# Substitutions in a minibinder designed against L-dopachrome isomerase

The target was L-dopachrome isomerase from Flavonifractor, with the sequence: MPCIVMYTNVEVPKEKAEELKKALVVSWEKLPGKSERWLMTTIRDNTTMFFGGKDTPAAFVNFKILGSLGRENCEILNEEFLTDVSQVLGIQKERIFVAHDECPSWGWVKN

The starting design was an 81-residue minibinder: DDPRRSDPIIVLFALPGPDGRPVVGIVEAYREGDAWYIEYTDTRTGVSWRYEPRRLTREEAVAEAREVAAEAEARLRRALR

Here is the predicted structure of the unmutated complex.
Amino acid sequence: MPCIVMYTNVEVPKEKAEELKKALVVSWEKLPGKSERWLMTTIRDNTTMFFGGKDTPAAFVNFKILGSLGRENCEILNEEFLTDVSQVLGIQKERIFVAHDECPSWGWVKN
Amino acid sequence: DDPRRSDPIIVLFALPGPDGRPVVGIVEAYREGDAWYIEYTDTRTGVSWRYEPRRLTREEAVAEAREVAAEAEARLRRALR
Repeated sequence: MPCIVMYTNVEVPKEKAEELKKALVVSWEKLPGKSERWLMTTIRDNTTMFFGGKDTPAAFVNFKILGSLGRENCEILNEEFLTDVSQVLGIQKERIFVAHDECPSWGWVKN
Repeated sequence: DDPRRSDPIIVLFALPGPDGRPVVGIVEAYREGDAWYIEYTDTRTGVSWRYEPRRLTREEAVAEAREVAAEAEARLRRALR
């Protein structure tokens, strides 16, 4: 069950948020057998963030998934998500980070 | 709109790593109730460390998160030498 959680210290208007969500879906679906059907995306803007001692525009993408995608797929997604965020939000690539969080279990309501 | 972690503080650093790939560290501070939790994650290994929770103001939590990040960066820099 994939979940993209993005934090940024930049304000993200609704139009940009929708544009970014669409781009992230396209990037996710580049992996074999991956579909938007189970993808959750959340964007947290105006987050207090520091990188290199500065709070200039930055973003951190924490990608949560049940199990593991393997290193190669993670590297593909890192580049794709980094490019998506940079293009849509105008944040320098050097100030965008992507991390993968491999969850051992995932819960949801039955019935 | 479902904040399991209220108003987080995120501090990142990056160091030159082997093979020219950066090594990234992440400190996240978040409040639950009256206490602030601070976690450091080494993204190279996936290893995380959560510091003992403390009663801080938000301003103090910002300063603490930045200090934890600076200490972690210095320690990692020595380890990568």

The site centred on target residues Thr48 to Phe51, with which the binder's first strand formed backbone hydrogen bonds. Side chains from the binder's first two strands met the nearby rings of target Tyr7, Phe60 and Phe97, while its first helix lay against target Phe50.

All structures and binding effects described here were computed, and none was measured. Each candidate was made from, and compared with, the best design up to that point, called the reference. Residues belong to the binder unless assigned to the target.

## 1. Glu2 and Met12

Glutamate in place of Asp2 and methionine in place of Leu12 left predicted binding about the same. Loop position 2 had no stable target contact in either form. On the first strand, Met12 kept leucine's backbone hydrogen bond to target Phe50 and contact with Phe97, adding a backbone bond to target Gly52 and contact with Phe60. These additions brought no evident advantage, and the starting design remained the reference.

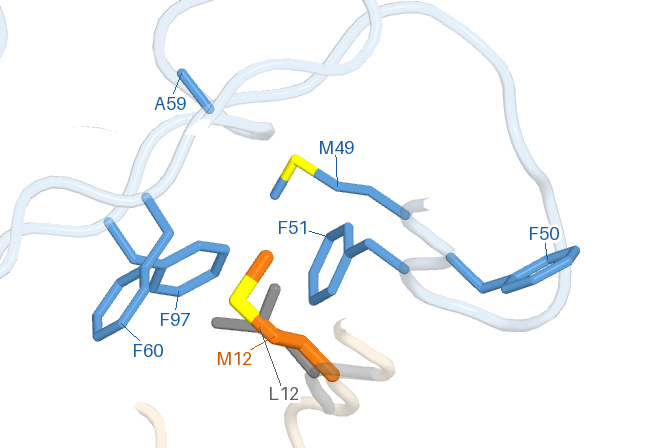
Methionine (orange) in place of Leu12 (gray), with target residues including Phe50, Phe60 and Phe97 in blue. Each close-up shows one of several predicted models, with close polar atoms joined by dashes; some don't hold up in repeat predictions, and the text doesn't count them.

## 2. Glu2, Met12 and Met28

Glutamate in place of Asp2, with methionine in place of both Leu12 and Glu28, gave a better predicted binder. Only position 28, on the second strand, distinguished this candidate from the first, so Met28 accounted for the gain in this background. Glutamate had only grazed target Tyr7, whereas methionine lay against it, probably because a flexible nonpolar chain suited the ring better than a carboxylate. Ser6 also gained a backbone hydrogen bond to target Arg44. All three substitutions were carried forward.

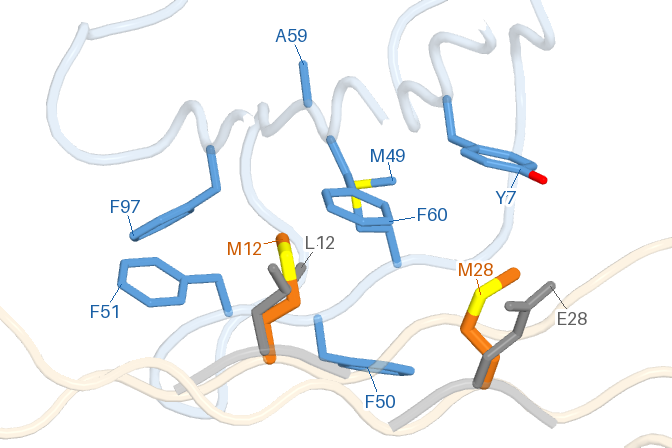
Methionine in place of Leu12 and Glu28, with target Tyr7, Phe51, Phe60 and Phe97.

## 3. Glu7 and Leu62

A predicted loss followed from glutamate in place of Asp7 and leucine in place of Val62. Loop residue 7 exchanged a marginal contact with target Arg44 for equally faint ones with Asp45 and Asn46. On the helix, Leu62 still met target Phe50, but hydrogen bonds from Ser6 to target Arg44 and from Arg66 to the backbone of target Gly53 disappeared, which may explain the loss. Neither substitution was kept.

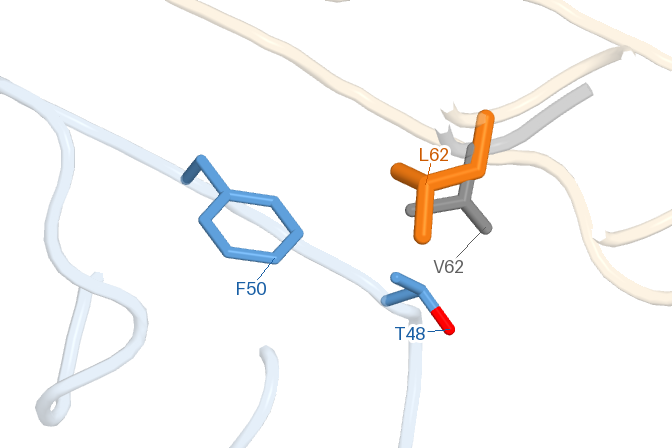
Leucine in place of Val62, with target Thr48 and Phe50.

## 4. Tyr14 and Ile28

With tyrosine in place of Ala14 and isoleucine in place of Met28, the candidate was a poorer predicted binder and was set aside. Tyr14, on the first strand, met target Phe51 as alanine had, finding no new partner. Ile28 lost the contact with target Tyr7, suggesting that the shorter, branched chain lacked methionine's reach.

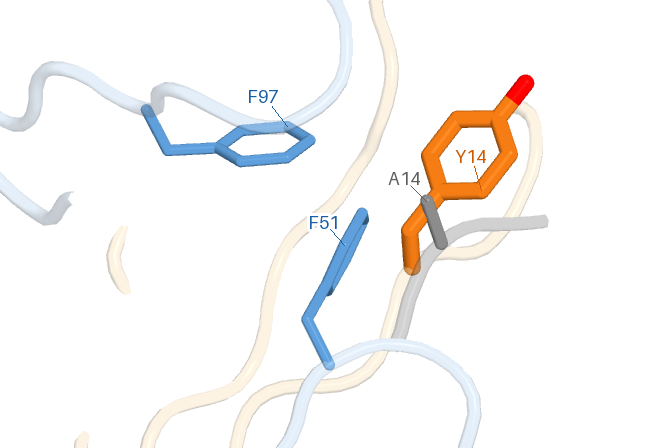
Tyrosine in place of Ala14, with target Phe51 and Phe97.

## 5. Leu3 and Leu24

Leucine in place of both Pro3 and Val24 produced a predicted gain, and this candidate became the reference. In the N-terminal loop, Leu3 brushed target Arg44, where proline had made no lasting contact. On the second strand, Leu24 retained valine's contact with target Phe97. A longer side chain may have covered that ring better, or removing proline may have freed the loop; the effects were not separated.

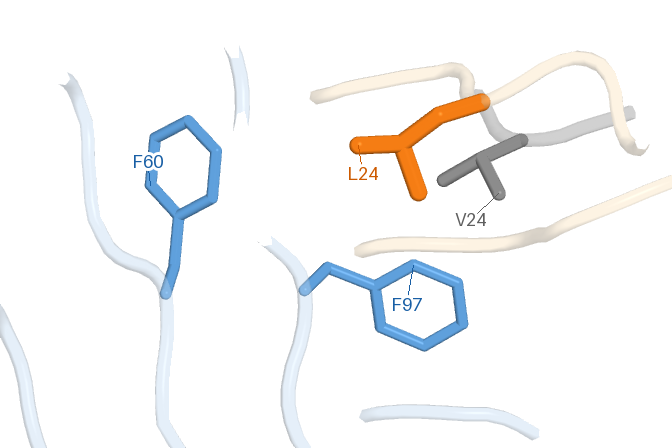
Leucine in place of Val24, with target Phe60 and Phe97.

## 6. Gln9, Thr10 and Trp11

Glutamine in place of Ile9, threonine in place of Ile10 and tryptophan in place of Val11 caused a large predicted loss and were discarded. These first-strand positions had contacted target Tyr7 and Thr47 to Phe50, with Ile10 supplying backbone hydrogen bonds. The altered binder could not be placed reliably on the target. Two polar side chains and a bulky indole plausibly disrupted a closely fitted nonpolar stretch.

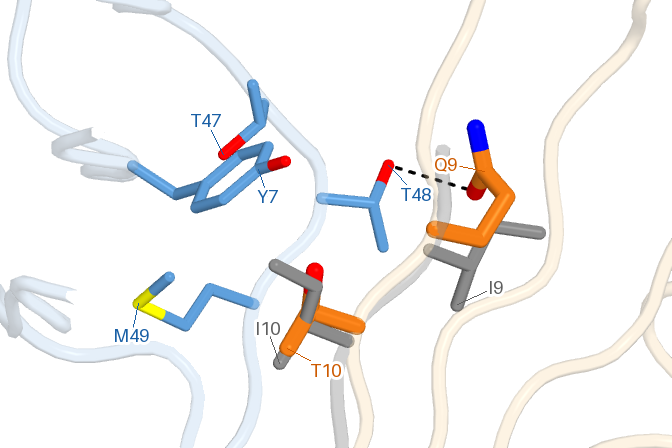
Glutamine in place of Ile9 and threonine in place of Ile10, with target Tyr7, Thr47, Thr48 and Met49.

## 7. Val9 and Pro10

The candidate with valine in place of Ile9 and proline in place of Ile10 was a far poorer predicted binder. Both side chains kept their partners, but position 10 lost its backbone hydrogen bond to target Thr48, retaining the one to Phe50. Proline has no amide hydrogen to donate, so weakened strand pairing was the likely cause. Met12 also parted from target Met49. The reference stood.

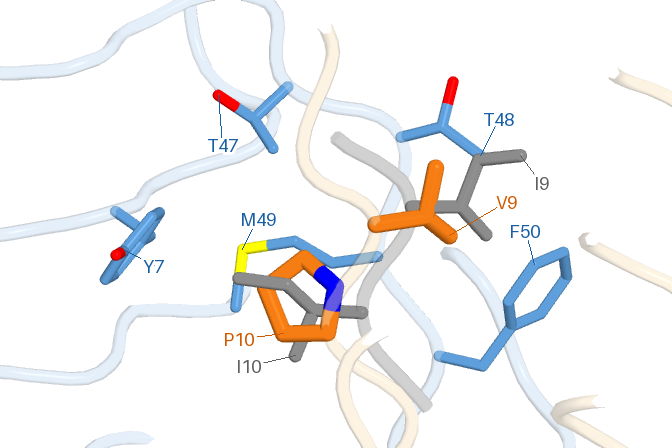
Valine in place of Ile9 and proline in place of Ile10, with target Tyr7 and Thr47 to Phe50.

## 8. Lys3, Thr9 and Ile13

Lysine in place of Leu3, threonine in place of Ile9 and isoleucine in place of Phe13 brought a predicted loss and were not retained. Positions 3 and 13 gave up faint contacts with target Arg44 and Phe51, respectively. Yet Thr9 kept target Thr48 and added Phe50, and other contacts formed elsewhere, so the contacts did not readily explain the result.

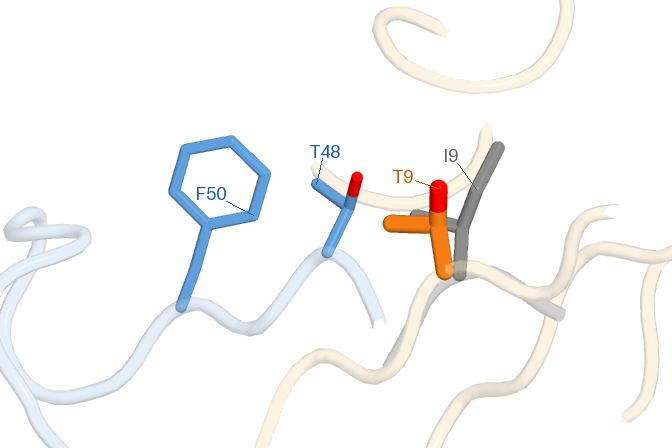
Threonine in place of Ile9, with target Thr48 and Phe50.

## 9. Asp2 and Tyr9

A large predicted loss came with aspartate in place of Glu2 and tyrosine in place of Ile9. In the reference, Glu2 had by now engaged the target, with a hydrogen bond to its Tyr7, a backbone bond to its Arg44 and a salt bridge to its Lys64. The candidate had no dependable binding geometry and was dropped. Aspartate may have been too short for those side-chain interactions, or tyrosine too bulky beside target Thr48.

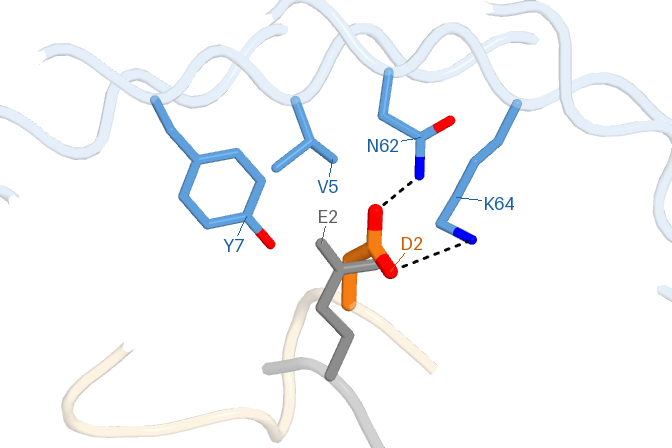
Aspartate in place of Glu2, with target Val5, Tyr7, Asn62 and Lys64.

## 10. Tyr3, Gln12 and Leu21

Tyrosine in place of Leu3, glutamine in place of Met12 and leucine in place of Arg21 made a far poorer predicted binder, whose position on the target was uncertain. Met12 had nestled among target Met49, Phe51 and Phe60, a nonpolar setting probably ill suited to an amide. Arg21, on the second strand, had formed a salt bridge with target Glu75, although near the like charge of target Arg71. No substitution could be blamed alone, and none was kept.

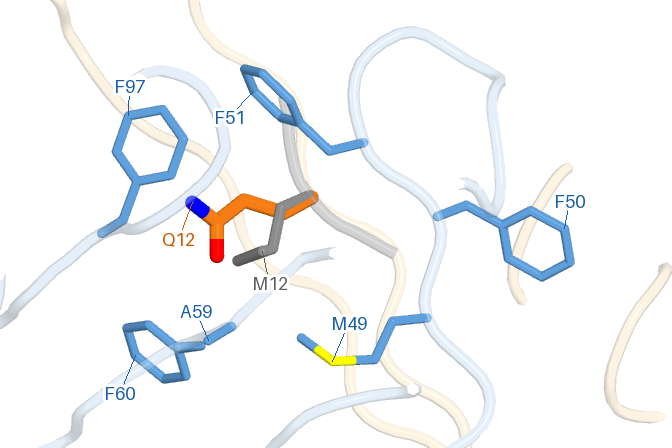
Glutamine in place of Met12, with target Met49, Phe51, Phe60 and Phe97.

## 11. Leu9, Thr10 and Phe66

Combining leucine in place of Ile9, threonine in place of Ile10 and phenylalanine in place of Arg66 led to a large predicted loss, with no trustworthy model of the complex. As in candidate 6, threonine put a hydroxyl where isoleucine had met target Tyr7 and Met49. On the helix, a phenyl ring could not reproduce arginine's hydrogen bond to target Gly53. Either may have contributed, and the reference was unchanged.

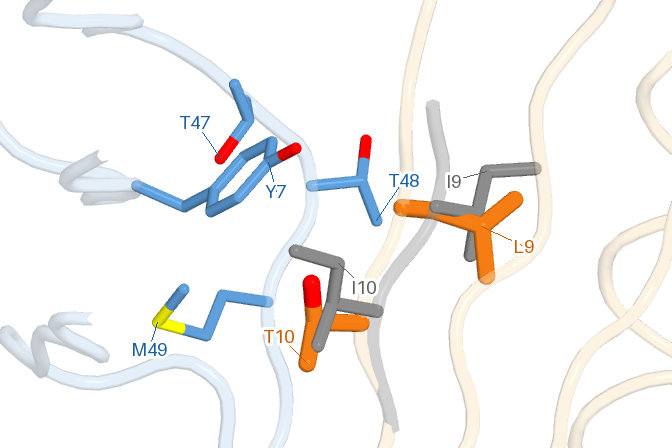
Leucine in place of Ile9 and threonine in place of Ile10, with target Tyr7, Thr47, Thr48 and Met49.

## 12. Asp2, Arg8 and Thr26

Aspartate in place of Glu2, arginine in place of Pro8 and threonine in place of Ile26 yielded a poorer predicted binder, which was not adopted. Asp2 held none of glutamate's contacts. Arg8, in the loop, stayed against target Tyr7 and gained a backbone bond to Thr48, but brought positive charge near target Arg44. On the second strand, Thr26 scarcely reached target Phe60, against which isoleucine had rested. Met12 and Ala14 also lost nonpolar contacts, leaving several plausible causes.

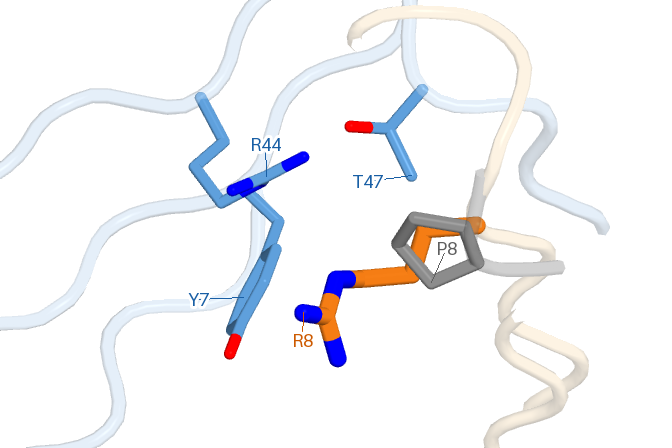
Arginine in place of Pro8, with target Tyr7, Arg44 and Thr47.

## 13. Gln6 and Leu10

With glutamine in place of Ser6 and leucine in place of Ile10, the candidate was a better predicted binder. Leu10 preserved both backbone hydrogen bonds and the contacts with target Tyr7 and Met49, while exchanging target Thr47 for Phe60, plausibly a better partner for a hydrocarbon chain. Gln6 only skimmed target Arg44, but in the same loop Leu3 gained target Val5 and Thr42, and Pro8 gained target Arg44. Although Ala14 lost target Phe97, both substitutions entered the reference.

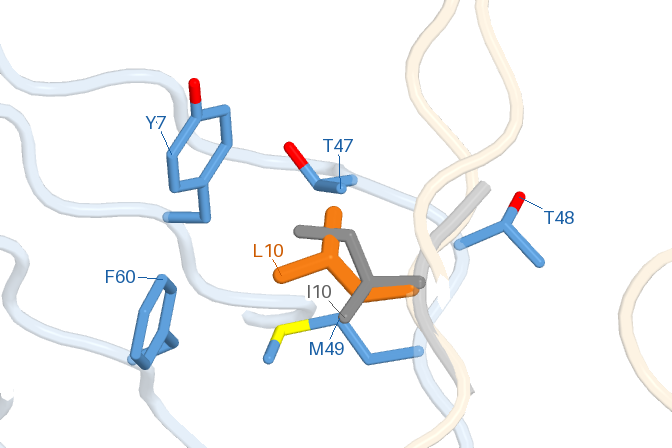
Leucine in place of Ile10, with target Tyr7, Thr47, Met49 and Phe60.

## 14. Ser8 and Leu62

Serine in place of Pro8 and leucine in place of Val62 resulted in a predicted loss and were discarded. Ser8 kept target Tyr7 but lost proline's contacts with target Arg44 and Thr47. Leu62 still met target Phe50, yet the bond from Arg66 to target Gly53 vanished, as in candidate 3. The recurrence suggested that leucine disturbed the seating of the helix, though it was never tested alone.

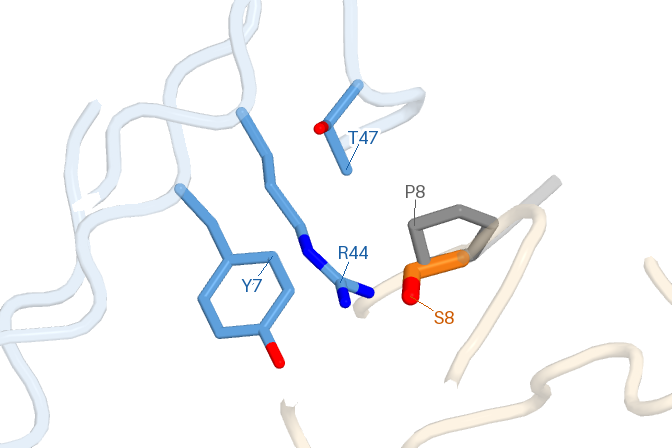
Serine in place of Pro8, with target Tyr7, Arg44 and Thr47.

## 15. Tyr5, Ala13 and Asn22

Tyrosine in place of Arg5, alanine in place of Phe13 and asparagine in place of Pro22 gave a far poorer predicted binder that could not be positioned with confidence. The old contacts explained little: Arg5, in the loop, had made a backbone hydrogen bond to target Arg44, Phe13 had grazed target Phe51, and second-strand Pro22 had lacked a regular partner. The substitutions may instead have unsettled the binder's own fold. The reference was retained.

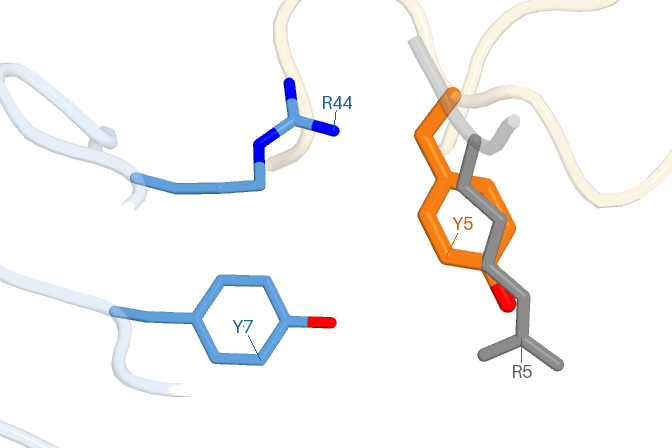
Tyrosine in place of Arg5, with target Tyr7 and Arg44.

## 16. Leu14, Arg47 and Ile62

Leucine in place of Ala14, arginine in place of Val47 and isoleucine in place of Val62 produced a predicted gain, and all were carried forward. Leu14 spanned target Phe51 and Phe97, where alanine had met only the former, and Ile62 added target Thr48 to Phe50. Arg47, on the fourth strand, had no persistent target contact, like valine before it. Elsewhere, Leu24 reached target Phe60 and Thr43 reached target Ala99. Fuller nonpolar packing probably outweighed the loss of Met12's backbone bond to target Gly52.

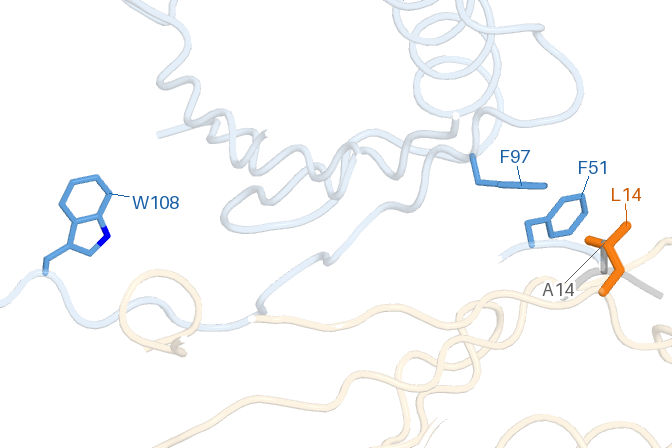
Leucine in place of Ala14, with target Phe51, Phe97 and Trp108.

## 17. Val26 and Pro52

Valine in place of Ile26 and proline in place of Glu52 made little difference to predicted binding, so the reference stood. Val26 maintained the contact with target Phe60, and loop position 52 engaged the target in neither form. Since the similarly sized threonine had nearly lost that ring in candidate 12, nonpolar character may have mattered more than length at position 26.

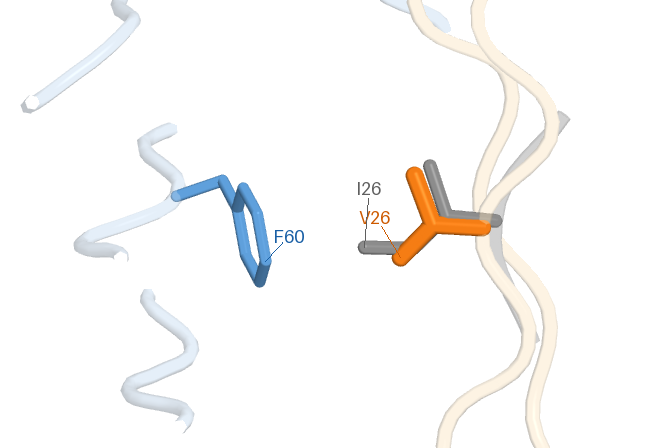
Valine in place of Ile26, with target Phe60.

## 18. Gln2, Ile5 and Met9

Glutamine in place of Glu2, isoleucine in place of Arg5 and methionine in place of Ile9 caused a large predicted loss and were rejected. Gln2 lost all of glutamate's contacts, with target Val5, Tyr7, Arg44 and Lys64. Ile5 lost the backbone bond to target Arg44, and Leu3 and Pro8 also shed contacts, whereas Met9 still met target Thr48. The pattern suggested a loosened N-terminal loop, perhaps because neutral glutamine could not form the salt bridge.

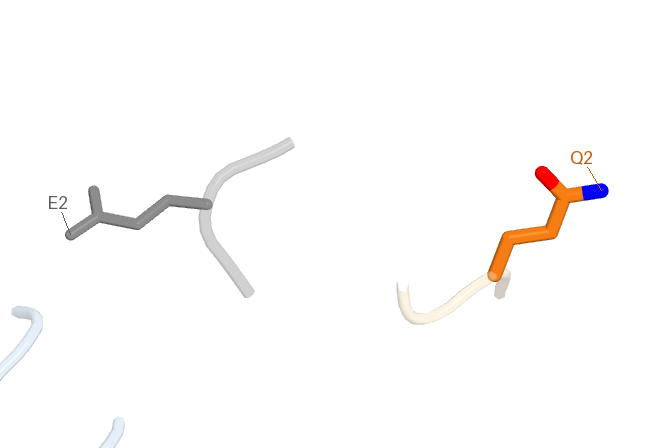
Glutamine in place of Glu2, with the old binder laid onto the new pose and no target residue near enough to draw.

## 19. Ser57 and Lys58

With serine in place of Thr57 and lysine in place of Arg58, predicted binding was essentially unchanged, and neither was adopted. Loop position 57 had no stable target contact before or after. On the helix, Lys58 only brushed target Thr48, to which arginine had hydrogen bonded, implying that this bond contributed little.

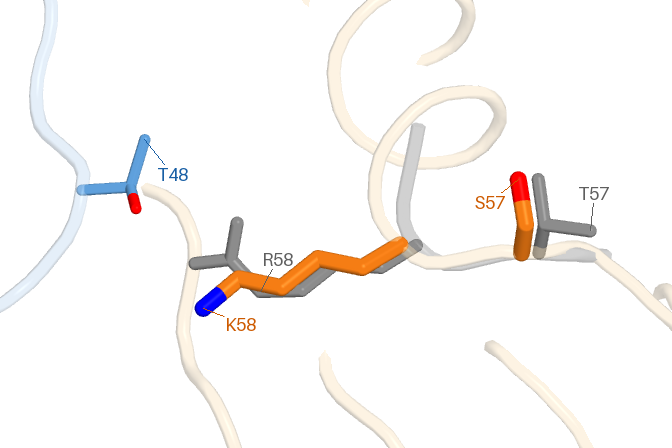
Serine in place of Thr57 and lysine in place of Arg58, with target Thr48.

## The final design and the preferences of the site

Candidate 16 was the best overall, and a far better predicted binder than the starting design. It carried Glu2, Leu3, Gln6, Leu10, Met12, Leu14, Leu24, Met28, Arg47 and Ile62 as substitutions.

Its sequence was: DELRRQDPILVMFLLPGPDGRPVLGIVMAYREGDAWYIEYTDTRTGRSWRYEPRRLTREEAIAEAREVAAEAEARLRRALR

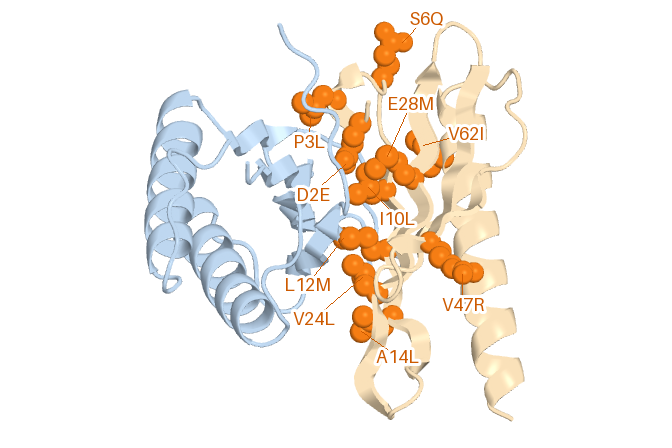
The final complex, with the target in pale blue, the binder in pale orange and side chains differing from the start as orange spheres.

The predictions favored a first strand paired with the backbone of target Thr48 and Phe50, and aliphatic or methionine side chains covering the surrounding rings. Leu10, Met12 and Leu14, supported by Leu24 and isoleucine or valine at position 26, covered target Met49, Phe51, Phe60 and Phe97. Met28, the only substitution whose benefit was isolated, reached target Tyr7. On the helix, the favored arrangement had β-branched Ile62 against target Thr48 and Phe50, with Arg66 bonded to target Gly53. In the N-terminal loop, it had Glu2 paired with target Lys64 and Tyr7, alongside nonpolar Leu3 and Pro8.

The predictions disfavored proline at position 10, polar side chains at 10, 12 and 26, isoleucine at 28, leucine at 62, and shortening or neutralizing Glu2 once it was engaged. Every candidate that replaced Arg5, Pro8, Ile9 or Phe13 was also a poorer predicted binder. Because these substitutions always came with others, each marked a risk to avoid without being an established cause.